User: The target is a Uma2 family endonuclease from Phaeodactylibacter sp.

Target sequence: MTSLSETVLDLYRWTVEDYHRLGKTGILGEDSRVELLNGQIVQMSPIGNLHAACVDLLGDLFRELLGKSVIIRVQNPVVLNVHSEPEPDLAILKRKENFYADGHPRPEDIQLIVEVADTTLEKDRTVKKQLYASAGITEYWIINLPDQQVEQYLDPFGEDYRLAHTYKSGQAVESVLLGTVPVSTILPQGN

Starting minibinder: DIDELYDLLNEEGLDDEDREEILLLIRFIEQMSAEGDDEKSRKLIKKAKQKIKEIVEERRRRRR

Computed backbone of the complex, before any changes:
Amino acid sequence: MTSLSETVLDLYRWTVEDYHRLGKTGILGEDSRVELLNGQIVQMSPIGNLHAACVDLLGDLFRELLGKSVIIRVQNPVVLNVHSEPEPDLAILKRKENFYADGHPRPEDIQLIVEVADTTLEKDRTVKKQLYASAGITEYWIINLPDQQVEQYLDPFGEDYRLAHTYKSGQAVESVLLGTVPVSTILPQGN
Amino acid sequence: DIDELYDLLNEEGLDDEDREEILLLIRFIEQMSAEGDDEKSRKLIKKAKQKIKEIVEERRRRRR
Repeated sequence: MTSLSETVLDLYRWTVEDYHRLGKTGILGEDSRVELLNGQIVQMSPIGNLHAACVDLLGDLFRELLGKSVIIRVQNPVVLNVHSEPEPDLAILKRKENFYADGHPRPEDIQLIVEVADTTLEKDRTVKKQLYASAGITEYWIINLPDQQVEQYLDPFGEDYRLAHTYKSGQAVESVLLGTVPVSTILPQGN
Repeated sequence: DIDELYDLLNEEGLDDEDREEILLLIRFIEQMSAEGDDEKSRKLIKKAKQKIKEIVEERRRRRR
């Protein structure tokens, strides 16, 4: 908490409302990939080929496993609290007839968040994990592309998850939402 | 240069909504400046400064 909290105290702490008002000014443009994390507007890294392939592969997999029982949000906002509106790589949401046209999904709507990490692993393991846990997101995955493994977090408590599992090729993720999912179906086969 | 931007909040003809928008843009400039001196941050700062100028100039035209 110490390093991030000290930085935040010196800068304006954005609310989701003010963040949206900033967006309405038009300065962020279509090429500006940003998200709001704990009151700070953060620029997102460019998407590489392997990252994009993994997101597409997961989208196909989740649609096959869950079908129309859920909504699969890809790289679009969710609102965790007054100060946080991340854009996770994938969020599996409860089904809603208007597809959240009246407002972005909130924690009670979210069943799984997945972040695909190529160069962002440390942020996904620290800042984002803390945000998702504190929001009560019950299941969080990091797809660790450099190490070719899936890192699963369960049982949020405070700013952390009490259960953490790492699964490698040849193993299967035991998901609360999805059941048994072989890692070989999650990781792209590229090289 | 940040002090000059804050001085613009005192410009005659600004309503409360204008001042709120300008303040948000200034806060954004401060945050982007603190994050470093990369090209993306510089472009965003330039856009925010230009938007502030547009708001002030529009109100000046309406006064004249």

All structures and binding effects here are computed; none come from measurements.

The first round is Glu35→Thr + Lys51→Ser. The binder's Glu35, in helix 2, grazes target Ile41 and Gln43, while its Lys51, in helix 3, rests on target Thr25 and Ile27. Is predicted binding tighter, looser or the same?

Reply: About the same, so the starting design remains the current lead. Thr35 only brushes target Leu11, and Ser51 target Ile27, suggesting that the long lysine's contacts are dispensable.

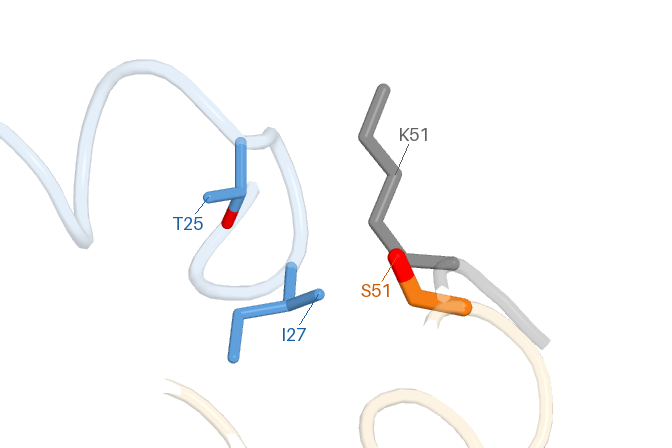
Lys51→Ser is shown near target Thr25 and Ile27, with the old side chain gray, the new one orange and target residues blue. Here and below, any dashes link polar atoms that lie close in one sampled model; the description keeps to bonds found in a majority of the models.

User: In binder helix 2, Arg27 lies against target Tyr12, and Ala34 against target Leu11. What does Arg27→Lys + Ala34→Leu do to binding?

Reply: Nothing notable; predicted binding holds steady, and the lead stays. Both replacements keep the same partners. Binder Leu24 also reaches target Tyr12, perhaps offset by binder Glu20 approaching the like-charged target Asp18.

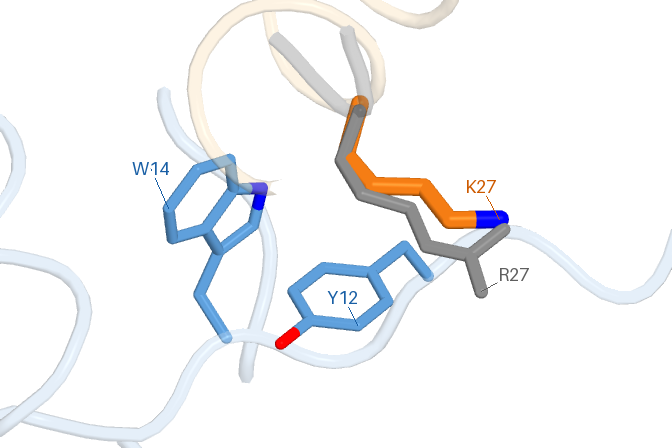
Arg27→Lys is shown beside target Tyr12 and Trp14.

User: Also in helix 2, binder Phe28 nestles among target Trp14, Leu22, Ile27, Leu28 and Ile41. Binder Gln31 hydrogen-bonds to target Trp14, Gln40 and the Ile41 backbone. Does Phe28→Tyr + Gln31→Glu gain or lose affinity?

Reply: It loses a great deal of predicted affinity and is dropped. The binder shifts, with Tyr28 among the same neighbors and Glu31 holding only target Trp14. A hydroxyl in a greasy patch could be costly, as could the missing hydrogen bonds.

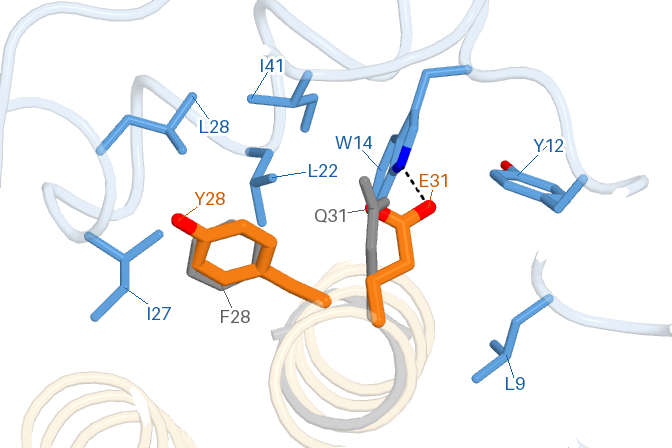
Phe28→Tyr + Gln31→Glu is shown with target Trp14, Leu22, Ile27 and Ile41.

User: What does Phe28→Trp + Glu35→Asp do to affinity? It replaces that same nestled ring and the glutamate skimming target Ile41 and Gln43.

Reply: It lowers predicted affinity sharply, so the lead stands. Trp28 keeps the hydrophobic neighbors, but the binder moves, and Asp35 has no lasting partner. The larger ring may fit this patch poorly, though its effect isn't isolated.

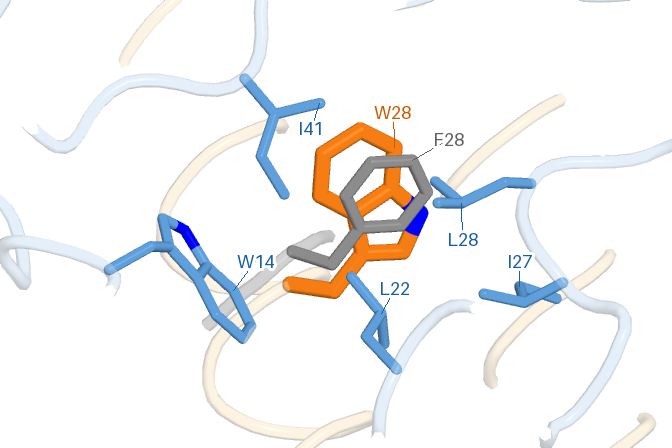
Phe28→Trp is shown among target Trp14, Leu22, Ile27, Leu28 and Ile41.

User: In helix 2, binder Leu24 leans on target Trp14, Asp18 and Arg21, while binder Met32 brushes target Ile41 and Gln43. Is Leu24→Asn + Met32→Leu better, worse or a tie?

Reply: Far worse in the predictions, and not kept. Asn24 retains only target Trp14, Leu32 skims target Gln43, and binder Gln31 loses its packing against target Gln40 and Ile41. Polar asparagine probably cannot replace leucine's hydrophobic coverage.

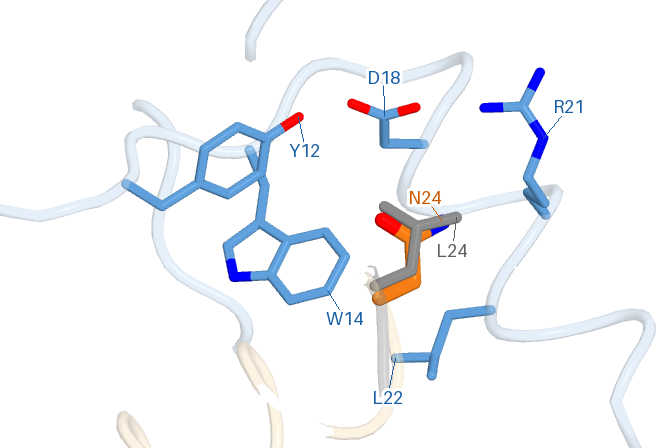
Leu24→Asn is shown near target Trp14, Asp18 and Arg21.

User: Next is Glu35→Gln + Lys40→Arg. Binder Glu35 grazes target Ile41 and Gln43, and binder Lys40, in helix 3, meets that same Gln43. Tighter, looser or the same?

Reply: Tighter, as modelled, and both swaps enter the current lead. Gln35 hydrogen-bonds to the backbone of target Ile41. Arg40 keeps target Gln43 and bonds to the backbone of target Met44. The amide and guanidinium plausibly suit exposed backbone groups, though either could supply the gain.

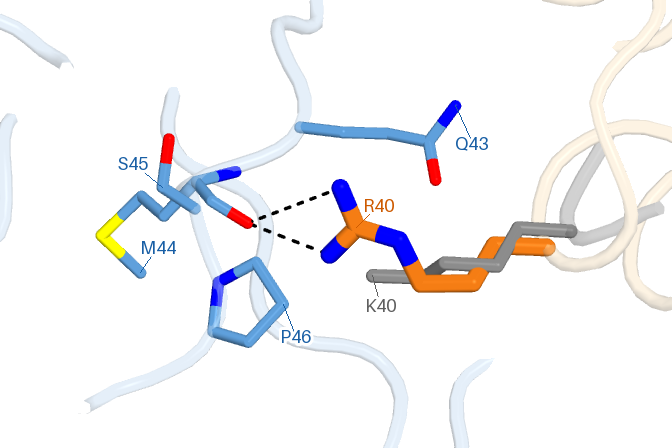
Lys40→Arg is shown beside target Gln43, Met44, Ser45 and Pro46.

User: In this lead, binder Gln31 bonds to target Gln40 and touches target Ile41, while the binder's loop residue Asp38 skims target Gln43. What does Gln31→Leu + Asp38→Thr do to binding?

Reply: It greatly weakens predicted binding and is discarded. Leu31 instead meets target Leu9, Tyr12 and Trp14, Thr38 makes no stable contact, and binder Ser41 loses its bond to target Gln43. The new greasy contacts apparently don't repay the lost hydrogen bonds.

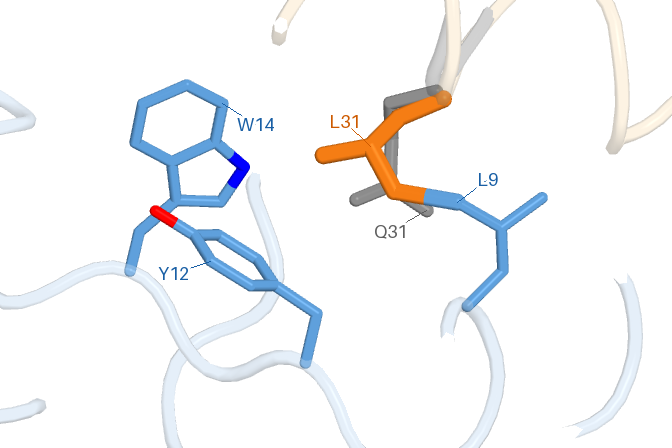
Gln31→Leu is shown near target Leu9, Tyr12 and Trp14, with the old binder overlaid on the new pose.

User: Binder Leu24 covers target Trp14, Asp18 and Arg21, and binder Gln31 engages target Gln40 and Ile41. Does Leu24→Val + Gln31→Trp gain or lose affinity?

Reply: It loses predicted affinity, leaving the lead unchanged. Both positions keep their partners, with Val24 adding target Leu22 and Trp31 target Trp14. However, the binder shifts, and its Phe28, Met32 and Gln35 lose interactions with target Ile41, possibly to accommodate the bulky tryptophan.

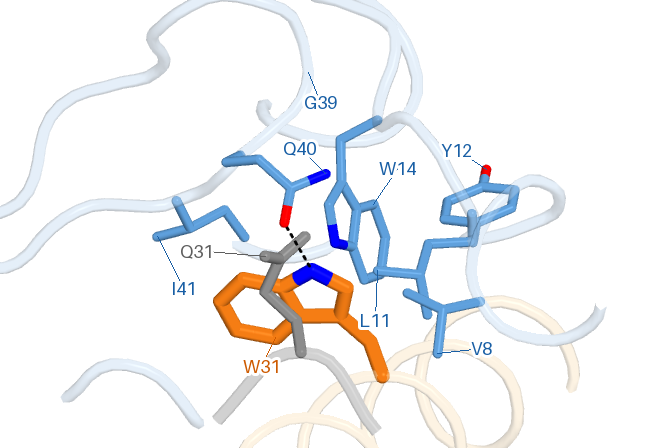
Gln31→Trp is shown with target Trp14, Gln40 and Ile41.

User: Binder Arg27 rests on target Tyr12, and binder Met32 now sits against target Ile41 and Gln43. What does Arg27→Glu + Met32→Thr do to affinity?

Reply: It lowers computed affinity, so neither swap stays. Glu27 still meets target Tyr12, but Thr32 has no persistent contact, probably because it lacks methionine's reach.

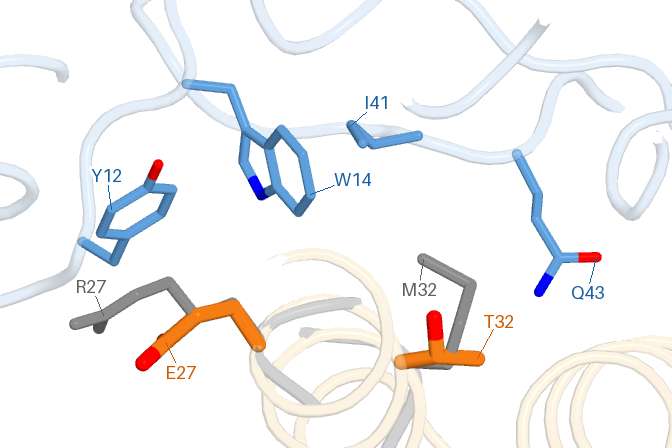
Arg27→Glu + Met32→Thr is shown with target Tyr12, Trp14, Ile41 and Gln43.

User: Met32→Trp + Leu44→Met changes that same methionine and a helix 3 leucine that lightly touches target Ile27, Leu28, Ser32 and Gln43. Better, worse or a tie?

Reply: Much worse by prediction, and the lead holds. Trp32 presses against target Val34, Ile41, Val42 and Gln43, and Met44 against target Leu28 and Ser32. These added contacts don't explain the loss, though crowding is possible.

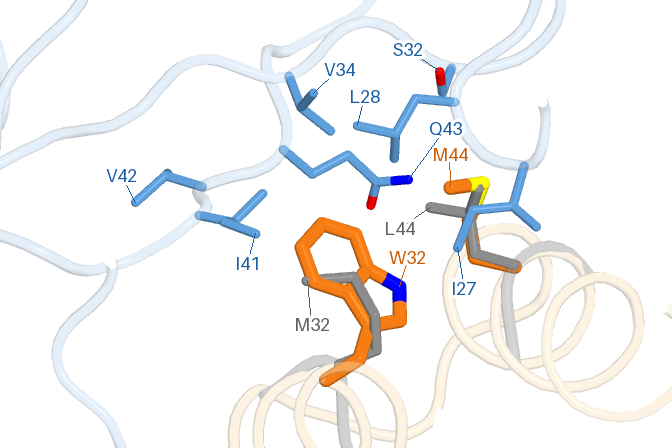
Met32→Trp + Leu44→Met is shown among target Leu28, Ser32, Val34, Ile41 and Gln43.

User: Binder Arg27 contacts target Tyr12, and binder Ala48, in helix 3, just reaches target Ile27. Is binding tighter, looser or the same with Arg27→Met + Ala48→Gly?

Reply: Looser, as predicted, so the pair is dropped. The contacts are essentially unchanged and offer no explanation. Glycine's flexibility might destabilize the helix.

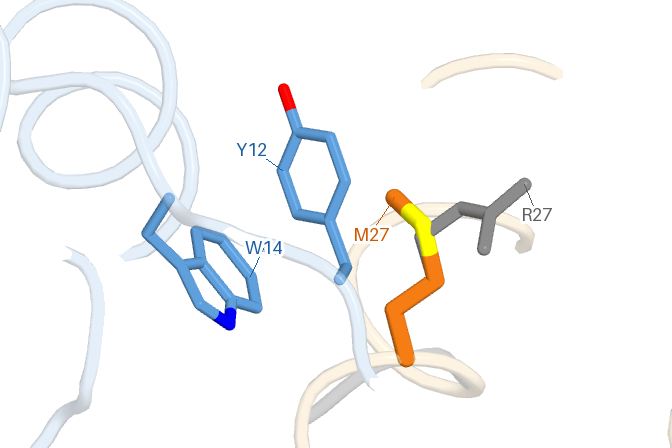
Arg27→Met is shown beside target Tyr12 and Trp14.

User: In helix 2, binder Glu21 lies against target Thr25, and binder Arg27 against target Tyr12. What does Glu21→Ile + Arg27→Tyr do to binding?

Reply: It strengthens predicted binding, and both swaps join the current lead. Ile21 leans on target Arg21, while Tyr27 spans target Tyr12 and Trp14. Binder Leu24 gains target Tyr12, although binder Leu25 leaves target Thr25. Tyrosine plausibly suits the aromatic pair, and isoleucine the arginine's hydrocarbon stem, but their contributions can't be separated.

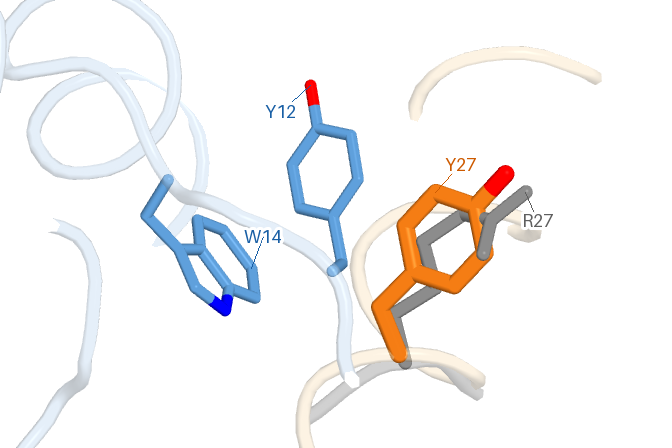
Arg27→Tyr is shown beside target Tyr12 and Trp14.

User: Binder Asp3, in helix 1, grazes target Met1. In this lead, binder Gln31 bonds to target Trp14, Gln40 and the Ile41 backbone. Does Asp3→Ala + Gln31→Asp gain or lose affinity?

Reply: Neither; predicted affinity is conserved, and the lead stays. Ala3 has no regular partner, while Asp31 keeps the bonds to target Trp14 and the Ile41 backbone. Binder Gln35 adds contact with target Val42, and binder Arg40 bonds to the target's Arg33 backbone, perhaps compensating for the loss of target Gln40.

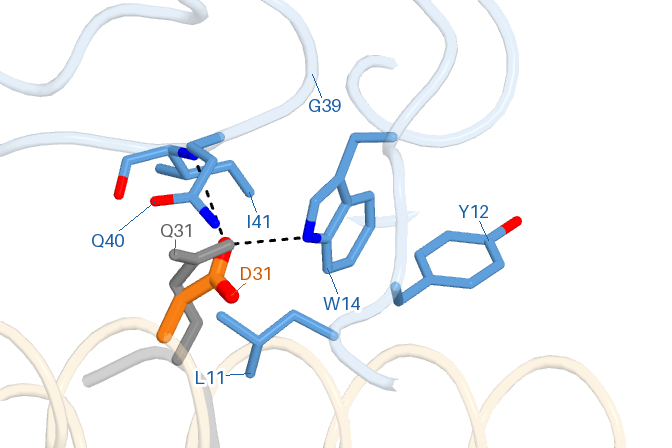
Gln31→Asp is shown with target Trp14, Gln40 and Ile41.

User: Binder Leu25, in helix 2, touches target Ile27, and binder Gln35 bonds to the target's Ile41 backbone. What does Leu25→Tyr + Gln35→Ile do to affinity?

Reply: It lowers modelled affinity and is set aside. Tyr25 contacts target Leu22, Thr25 and Ile27, bonding to the threonine, while binder Lys51 loses its contacts there. Isoleucine's side chain cannot hydrogen-bond, so the lost link at binder position 35 may outweigh the additions.

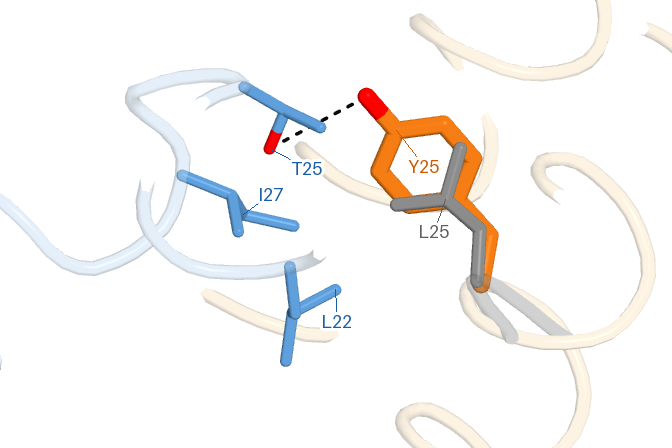
Leu25→Tyr is shown near target Leu22, Thr25 and Ile27.

User: Leu24→Ala + Gln35→Lys replaces that same glutamine and the leucine covering target Tyr12, Trp14, Asp18 and Arg21. Better, worse or a tie?

Reply: Far worse, as computed, so the lead is retained. Ala24 scarcely reaches target Trp14, and Lys35 finds no stable partner. The binder shifts, and its Gln31 loses the bond to the target's Ile41 backbone. Removing hydrophobic and polar anchors together probably unsettles helix 2.

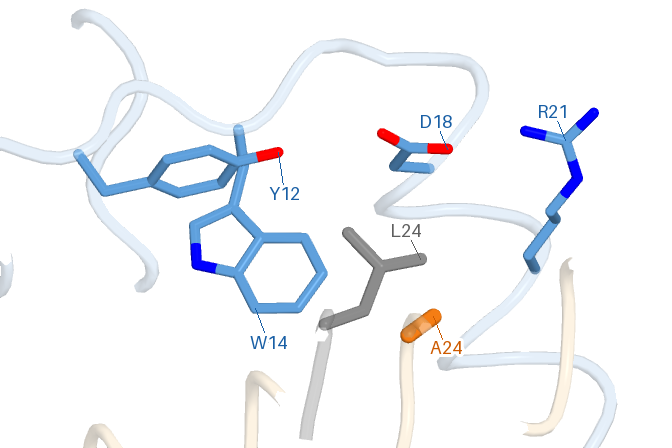
Leu24→Ala is shown with target Tyr12, Trp14, Asp18 and Arg21.

User: Asp1, at the binder's tip, has no consistent target contact, while binder Leu44 now rests on target Gln43. Is Asp1→Arg + Leu44→Met tighter, looser or the same?

Reply: About the same in predicted binding, so neither is adopted. Arg1 stays unengaged, and Met44 meets target Ser32, Val34 and Gln43. Methionine seems tolerated here, which points to Met32→Trp as the likelier problem in the earlier round.

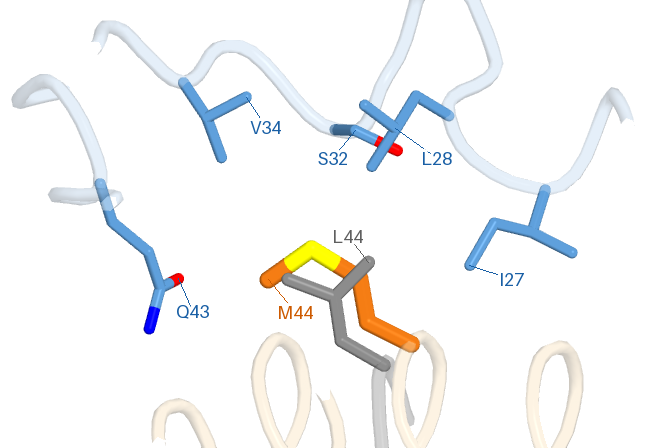
Leu44→Met is shown near target Ser32, Val34 and Gln43.

User: Which design is best overall?

Reply: The lead carrying Glu21→Ile + Arg27→Tyr + Gln at position 35 from Glu35→Gln + Lys40→Arg. It is predicted to bind better than the start, with a confidently modelled interface.

Final sequence: DIDELYDLLNEEGLDDEDREIILLLIYFIEQMSAQGDDERSRKLIKKAKQKIKEIVEERRRRRR

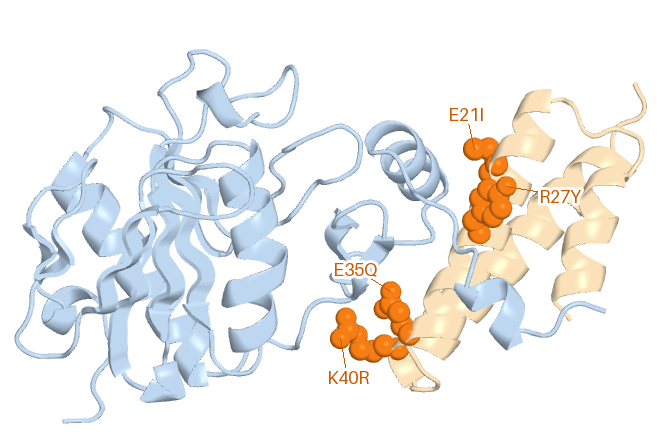
The whole complex is shown with the target pale blue, the binder pale orange and the changed side chains as orange spheres.

User: What does this target want from a binder?

Reply: The predictions favor a hydrophobic face on helix 2, with binder Leu24 and Phe28 covering the patch around target Trp14, flanked by binder Ile21 and the aromatic Tyr27. Along the target's stretch from Gln40 to Met44, they favor hydrogen-bonding side chains: Gln or Asp at binder position 31, and Gln35 together with Arg40, supported by a flexible Met32. Binder positions 1, 3, 34, 44 and 51 tolerate the swaps tried.

Because the swaps come in pairs, the cautions are inferences. The predictions disfavor smaller or polar residues at binder position 24, larger rings at 28, Glu, Leu or Trp at 31, branched or bulky replacements at 32, giving up the backbone bond at 35, and glycine at 48.